User: How can a small helical binder grip a helical surface where greasy leucines and an isoleucine lie among charged side chains? The target is a type I restriction modification DNA specificity domain-containing protein from Eubacteriales.

Target sequence: MKLKEICILKSGFQGKTSEGNNFLQIRLKDVNKDGIIDYSKLESFNSEKLSEKYLLSKDDIILKAKSGDNTAAIIYKELKNTVATSHFIILTVKDKNILDPGYLAMYLNSEYAQQYLKKRAEGSVIPIIKIKALEEFNIKIIDLEKQKELSNIYKLMKKEKILLENLVKTRENQFKVYLRNILD

Starting minibinder, 63 residues: SFSESEAFKDFKEFFKKGGATYEQRYKKVVDLLEEFMEKVTNEEELEELLELIVEIYSIFWSQ

Folding the sequences together gives this model.
Amino acid sequence: MKLKEICILKSGFQGKTSEGNNFLQIRLKDVNKDGIIDYSKLESFNSEKLSEKYLLSKDDIILKAKSGDNTAAIIYKELKNTVATSHFIILTVKDKNILDPGYLAMYLNSEYAQQYLKKRAEGSVIPIIKIKALEEFNIKIIDLEKQKELSNIYKLMKKEKILLENLVKTRENQFKVYLRNILD
Amino acid sequence: SFSESEAFKDFKEFFKKGGATYEQRYKKVVDLLEEFMEKVTNEEELEELLELIVEIYSIFWSQ
């Protein structure tokens, strides 16, 4: 099934901005290579003519389109006055009884999907994925219950990775403290 | 001690029973890791946890 049949695709916010706190934006640097969004440091701004169509909702997927990587991230929670920058394509699932949003995010980050996107990227210095190229991508629709199972496993794998990375970081910090005590 | 904790005993019993799906087994590992990481307060407990991780994953892979 092509994404255009089951998703609404649109570009992220592009428009005039000024300093202020009325809106938040998700930038490329706020999404890590594992598709995890860091909400703690989102840039705030004001805009007089921001269309509501740019506002992100829970279960939206944002994909890095004007970037060296094409990582996808899902919005797991309700957000207030938050947009993605124009470096992203936003995907909204039309019918969650057919396609689970978590499954879509996982699938877009798969080796299969990433190879497709790499082949369709345009430009030599900073590759650009166009909406039309993403619309033509074929996603395999499996049983919805299985989609949700795989989505949950994917979330568990990311949580596992964070826990193990924190353990490694703690060990590194222990050495730094040990070394500082010796060198003082 | 993490190795003698109720959490680890429950973990081993869960895998001994068998019949769990891959998702259920994976969740059990992640939940146990999270609980132990929250309880680590010193270097000695961290070393114990590092040693126990090998056993935790050995149990997981034995299925």
């Amino acid at each position: 099934m092509k994404l255009k049949e089951i998703c609404i695709l649109k570009s992220g916010f592009q428009g005039k901005t000024s300093e202020g706190n009325n809106f938040l934006q998700i930038r490329l640097k706020d999404v890590n290579k594992d598709g995890i969004i860091d909400y703690s440091k989102l840039e705030s701004f004001n805009s007089e003519k921001l269309s509501e169509k740019y506002l992100l909702s829970k279960d939206d997927i944002i994909l890095k389109a004007k970037s060296g990587d094409n990582t996808a991230a899902i919005i797991y929670k309700e957000l207030k006055n938050t947009v993605a920058t124009s470096h992203f394509i936003i995907l909204t699932v039309k019918d969650k009884n057919i396609l689970d949003p978590g499954y879509l995010a996982m699938y877009l980050n798969s080796e299969y999907a990433q190879q497709y996107l790499k082949k369709r990227a345009e430009g030599s210095v900073i590759p650009i994925i166009k909406i039309k190229a993403l619309e033509e991508f074929n996603i395999k629709i499996i049983d919805l219950e299985k989609q949700k199972e795989l989505s949950n496993i994917y979330k568990l794998m990311k949580k596992e990775k964070i826990l193990l990375e924190n353990l490694v970081k703690t060990r590194e910090n222990q050495f730094k403290v040990y070394l500082r005590n010796i060198l003082d | 001690s993490f190795s003698e904790s109720e959490a680890f005993k429950d973990f081993k019993e869960f895998f001994k029973k068998g019949g769990a799906t891959y998702e259920q087994r994976y969740k059990k590992v992640v939940d146990l890791l999270e609980e132990f990481m929250e309880k680590v307060t010193n270097e000695e407990e961290l070393e114990e946890l590092l040693e126990l991780i090998v056993e935790i994953y050995s149990i997981f892979w034995s299925q």

Advisor: The general task is to cover the nonpolar patches while leaving nearby charges with partners or water. Here the binder's second and third helices lie along the target from E149 to Q174. All the structures and outcomes we discuss are computed, not measured in an assay.

User: Good or bad for binding: Y26I/V30Y?

Advisor: Very bad, by prediction. In the starting design, binder Y26 on helix 2 lies against target I153, L156, M157 and E160, hydrogen bonding to E160, while V30 touches target L156 and K159. The variant has no reliable pose. Losing the broad ring or crowding the valine's space could each be responsible.

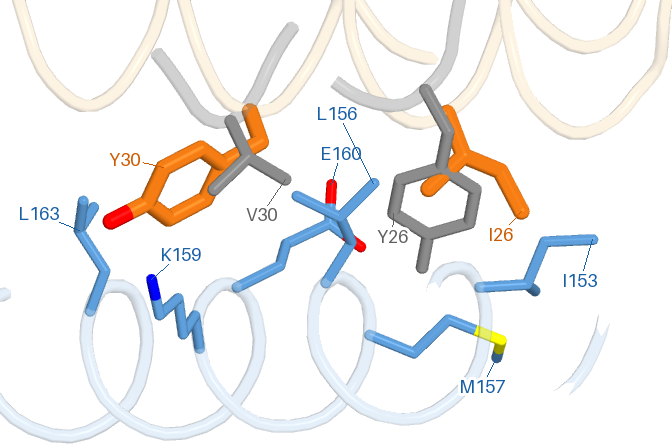
Y26I/V30Y near target I153, L156, M157, K159 and E160, with old side chains gray, new ones orange and target residues blue. Throughout, dashed lines are the polar contacts of just the one model drawn; a bond that most other predictions lack is treated as absent in the text.

User: After Y26K/L46I, how well does this binder bind?

Advisor: Probably far less well, and its placement becomes uncertain. Lysine could in principle pair with target E160, but it lacks the ring's flat nonpolar face. On helix 3, branched isoleucine may also fit poorly where L46 meets target L167, T170 and R171.

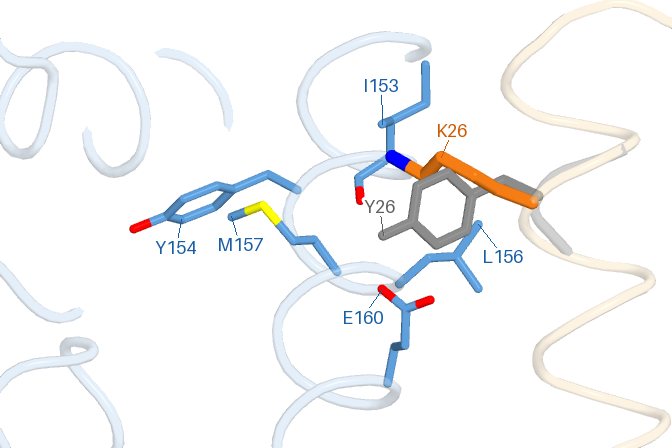
Y26K laid onto the earlier design's pose, beside target I153, L156, M157 and E160.

User: How would you describe the impact of E23K/E34R?

Advisor: Strongly negative, most likely, with no dependable pose. Binder E23 sits near the like-charged target E149, so reversing it looks attractive, but it also rests on I153 and hydrogen bonds to N152. Binder E34 forms a salt bridge with target K159, which arginine would be expected to repel. Either change could be the cause.

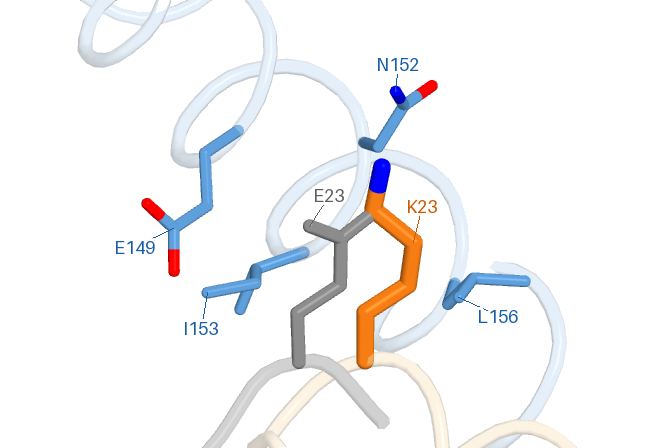
E23K beside target E149, N152, I153 and L156.

User: Is the E43R/E47L variant predicted to be the better binder?

Advisor: No, predicted much worse. On helix 3, E43 touches target Q174 and E47 forms a salt bridge with target R171. Removing both acids and adding a positive charge near R171 plausibly spoils that pairing, though no trustworthy pose shows it.

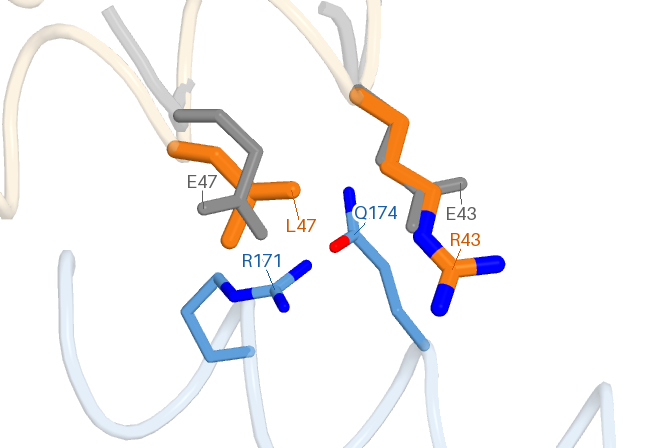
E43R/E47L beside target R171 and Q174.

User: Does the E43D variant hold on more tightly?

Advisor: Yes, its predicted grip is tighter. Aspartate keeps the charge and the contact with target Q174, and adds a hydrogen bond to it. The shorter side chain may place its carboxylate better. This becomes the best design so far, and E43D carries forward.

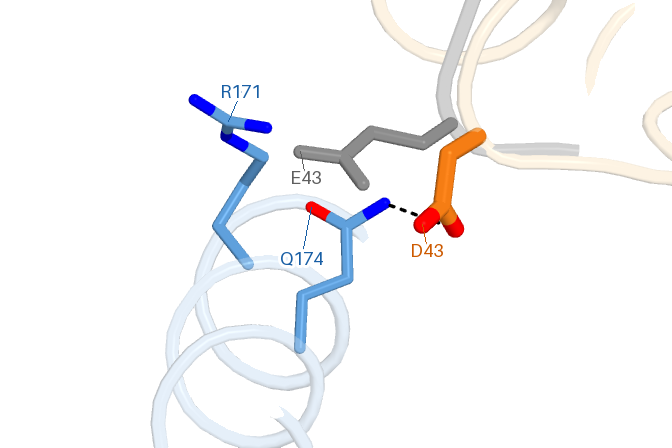
E43D beside target R171 and Q174.

User: Good or bad: K27V/E34M/E47Y?

Advisor: Predicted to be very bad. Binder K27 lies against target L156, which valine may be too short to reach. The other mutations remove the acids paired with target K159 and R171. Losing both salt bridges is a reasonable suspect, but the variant cannot be placed with confidence.

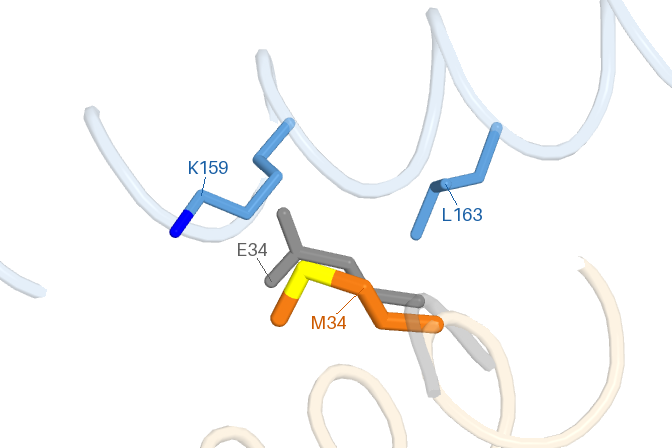
E34M beside target K159 and L163.

User: After E23N/V30I/E34W, how well does it bind?

Advisor: Probably much less well. Asparagine removes the charge near target E149 but shortens the reach toward N152, isoleucine adds bulk against L156, and tryptophan cannot form the salt bridge with K159. No convincing pose emerges to separate these effects.

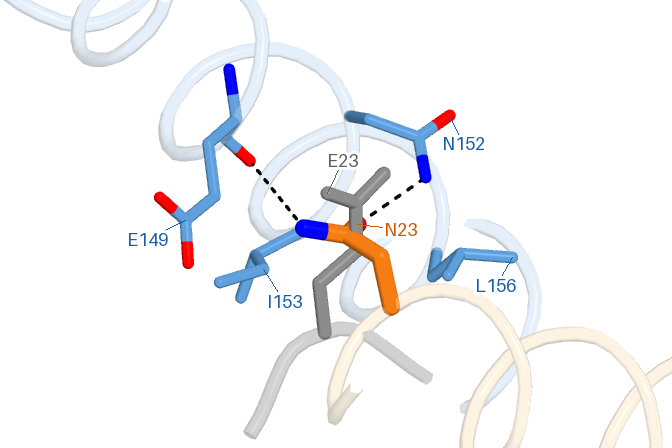
E23N beside target E149, N152, I153 and L156.

User: What is the impact of E23D?

Advisor: Severely negative, most likely. Removing one methylene, with the charge unchanged, is enough to lose a reliable pose. I infer that glutamate's length matters for lying on target I153 and reaching N152, although aspartate's weaker preference for helices could contribute.

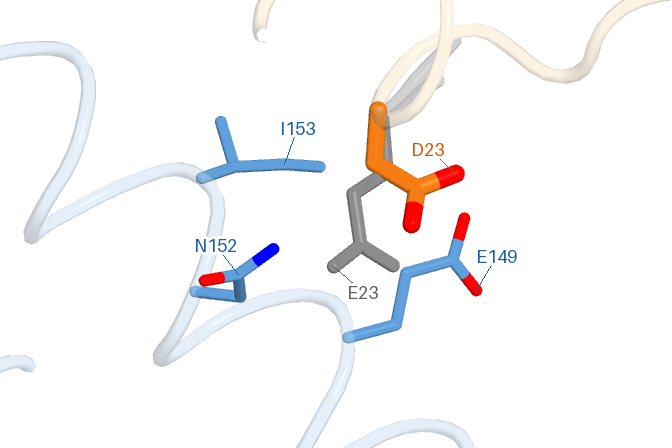
E23D beside target E149, N152 and I153.

User: Is E23N/D43V/L50I predicted to be better?

Advisor: No, predicted far worse, with no settled pose. Position 23 is again shortened, valine cannot make D43's hydrogen bond to target Q174, and isoleucine reshapes the side chain that rests on target R171. Any of these could account for it.

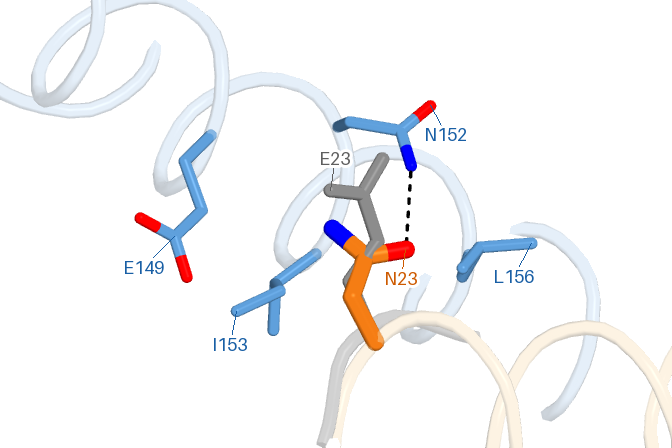
E23N beside target E149, N152, I153 and L156.

User: Does E23R/L33I/I53M hold on more tightly?

Advisor: Seemingly not; its predicted grip loosens sharply and the pose is uncertain. Binder L33 only grazes target L163 and L164, as I53 does L167, so I suspect the loss of E23's contacts. Arginine might complement target E149 without replacing them, though the other mutations could also disturb the binder's own packing.

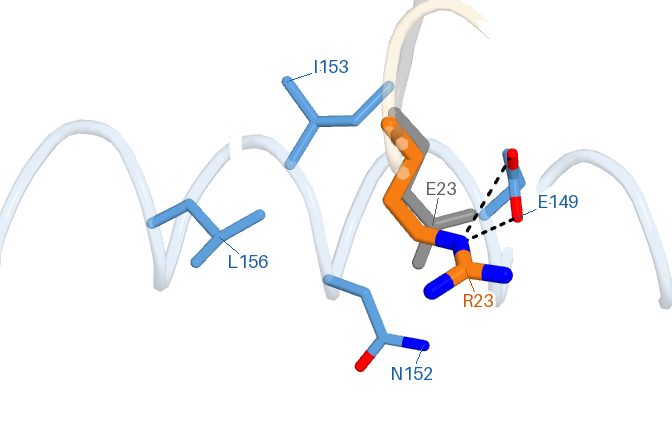
E23R beside target E149, N152, I153 and L156.

User: Good or bad: L33I/E34S?

Advisor: Bad, according to the prediction. Both new helix 2 residues pack against target L163, but the salt bridge from position 34 to target K159 disappears. The added packing apparently does not make up for that charge pair.

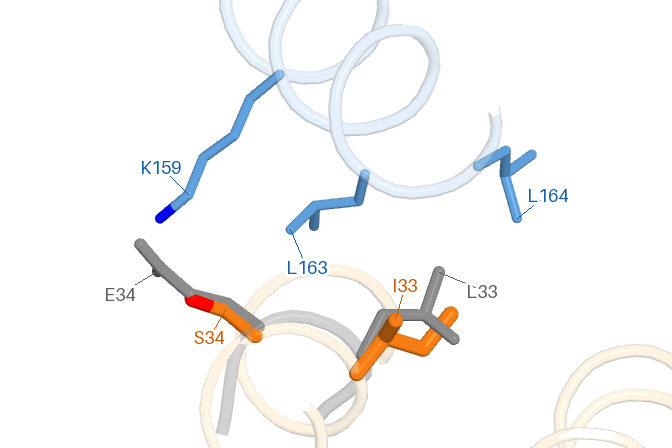
L33I/E34S beside target K159, L163 and L164.

User: After Y22F/E47D, how well does it bind?

Advisor: Probably better than before. F22 on helix 2 rests on target I153 as tyrosine did, and D47 keeps the salt bridge with target R171. A less polar ring or a shorter acid might help, but the unchanged contacts do not explain the gain. Both mutations enter the best design so far.

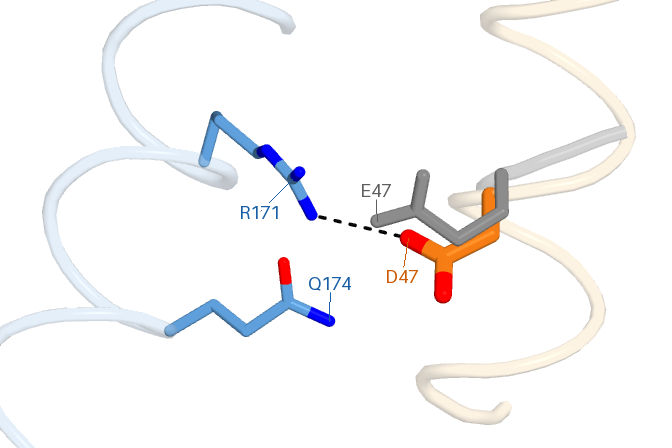
E47D beside target R171 and Q174.

User: How would you describe the impact of M37S/E38A/N42T?

Advisor: Positive, most likely. On helix 2, M37 lay against target L163, N166 and L167, whereas serine only brushes L167. Binder L49 now packs against L167 and L50 leaves it. Neither position 38 nor loop position 42 has a steady target contact, before or after. The helices may settle differently, but no single mutation can take the credit. All three are kept.

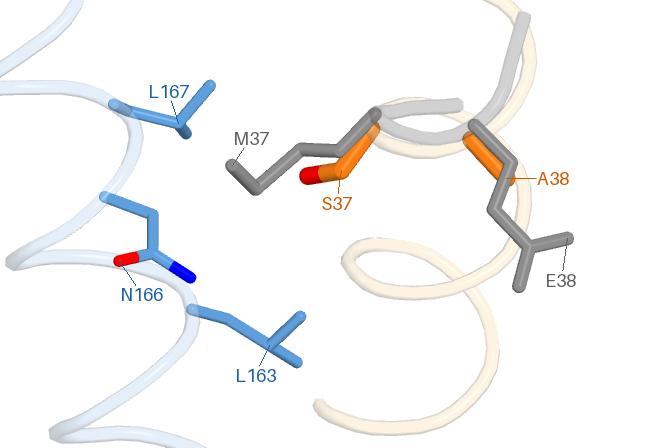
M37S/E38A near target L163, N166 and L167.

User: Is Y26F predicted to be the better binder?

Advisor: No, predicted comparable. Phenylalanine still covers target I153, L156, M157 and E160, losing only the hydrogen bond to E160. That suggests the ring matters more than its hydroxyl, which fits the poor showing of the isoleucine and lysine designs. Y26 stays.

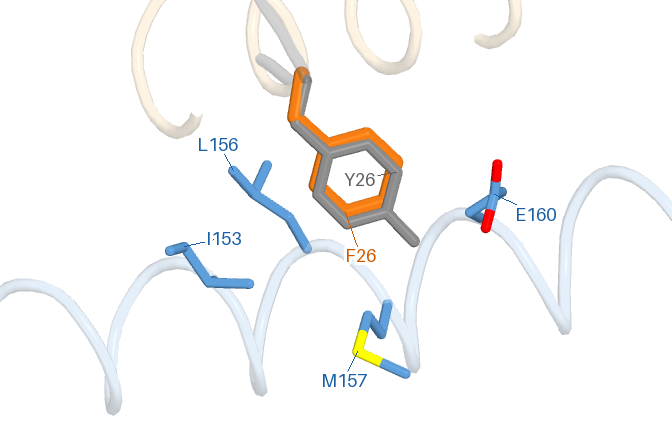
Y26F beside target I153, L156, M157 and E160.

User: Does D43P hold on more tightly?

Advisor: Seemingly not; its predicted grip stays similar. Proline touches target Q174 without the hydrogen bond, and binder L50 loses contact with target R171. Proline is often tolerated near the start of a helix, which may compensate. The hydrogen bond therefore looks dispensable in this design, though D43 is retained.

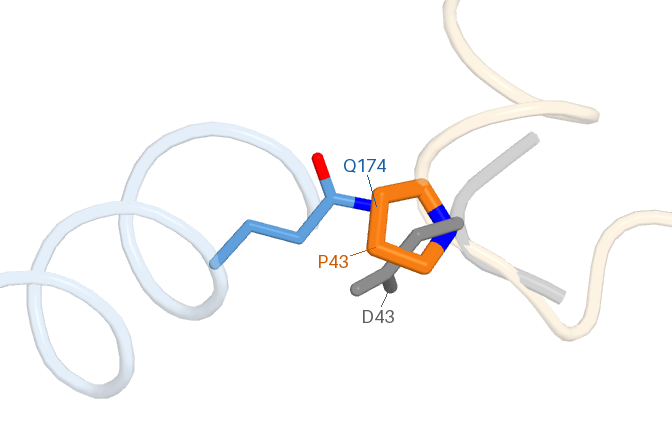
D43P beside target Q174.

User: Which design is best overall?

Advisor: The one carrying Y22F/M37S/E38A/N42T/E43D/E47D. It is predicted to bind far better than the start, with a confidently modelled interface.

Its sequence is: SFSESEAFKDFKEFFKKGGATFEQRYKKVVDLLEEFSAKVTTDEELDELLELIVEIYSIFWSQ

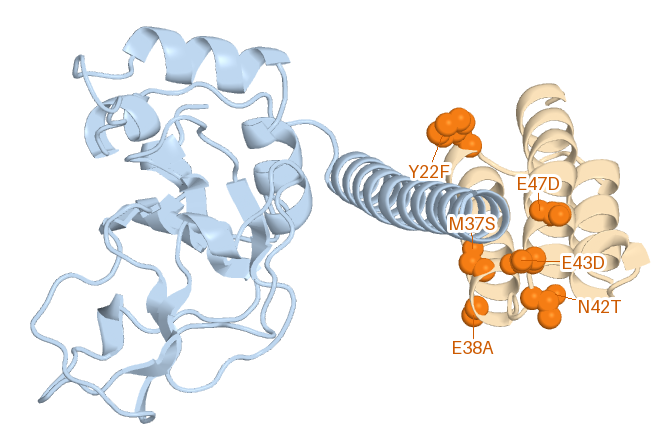
The final complex, with the target pale blue, the binder pale orange and side chains that differ from the start as orange spheres.

User: So what does this target want from a binder?

Advisor: The predictions favor nonpolar packing along the site, with acids facing its positive charges. On binder helix 2, that means F22 on target I153 and an aromatic ring at 26, either tyrosine or phenylalanine, across I153, L156, M157 and E160. Binder K27 and V30 cover target L156, glutamate at 23 reaches N152, and glutamate at 34 pairs with K159. A large side chain at 37 appears unnecessary.

On helix 3, they favor an acid at 47 for target R171, and aspartate over glutamate at 43 beside Q174, with proline comparable to aspartate. Binder L46, L49 and L50 pack along target L167, T170 and R171, while Y57 hydrogen bonds to E160.

The clearest thing to avoid is shortening E23 to aspartate, and no other replacement there fares well despite the nearby like charge. Designs that lose the ring at 26 or the acid at 34 or 47 are also predicted to bind worse, though each of those carries other mutations too.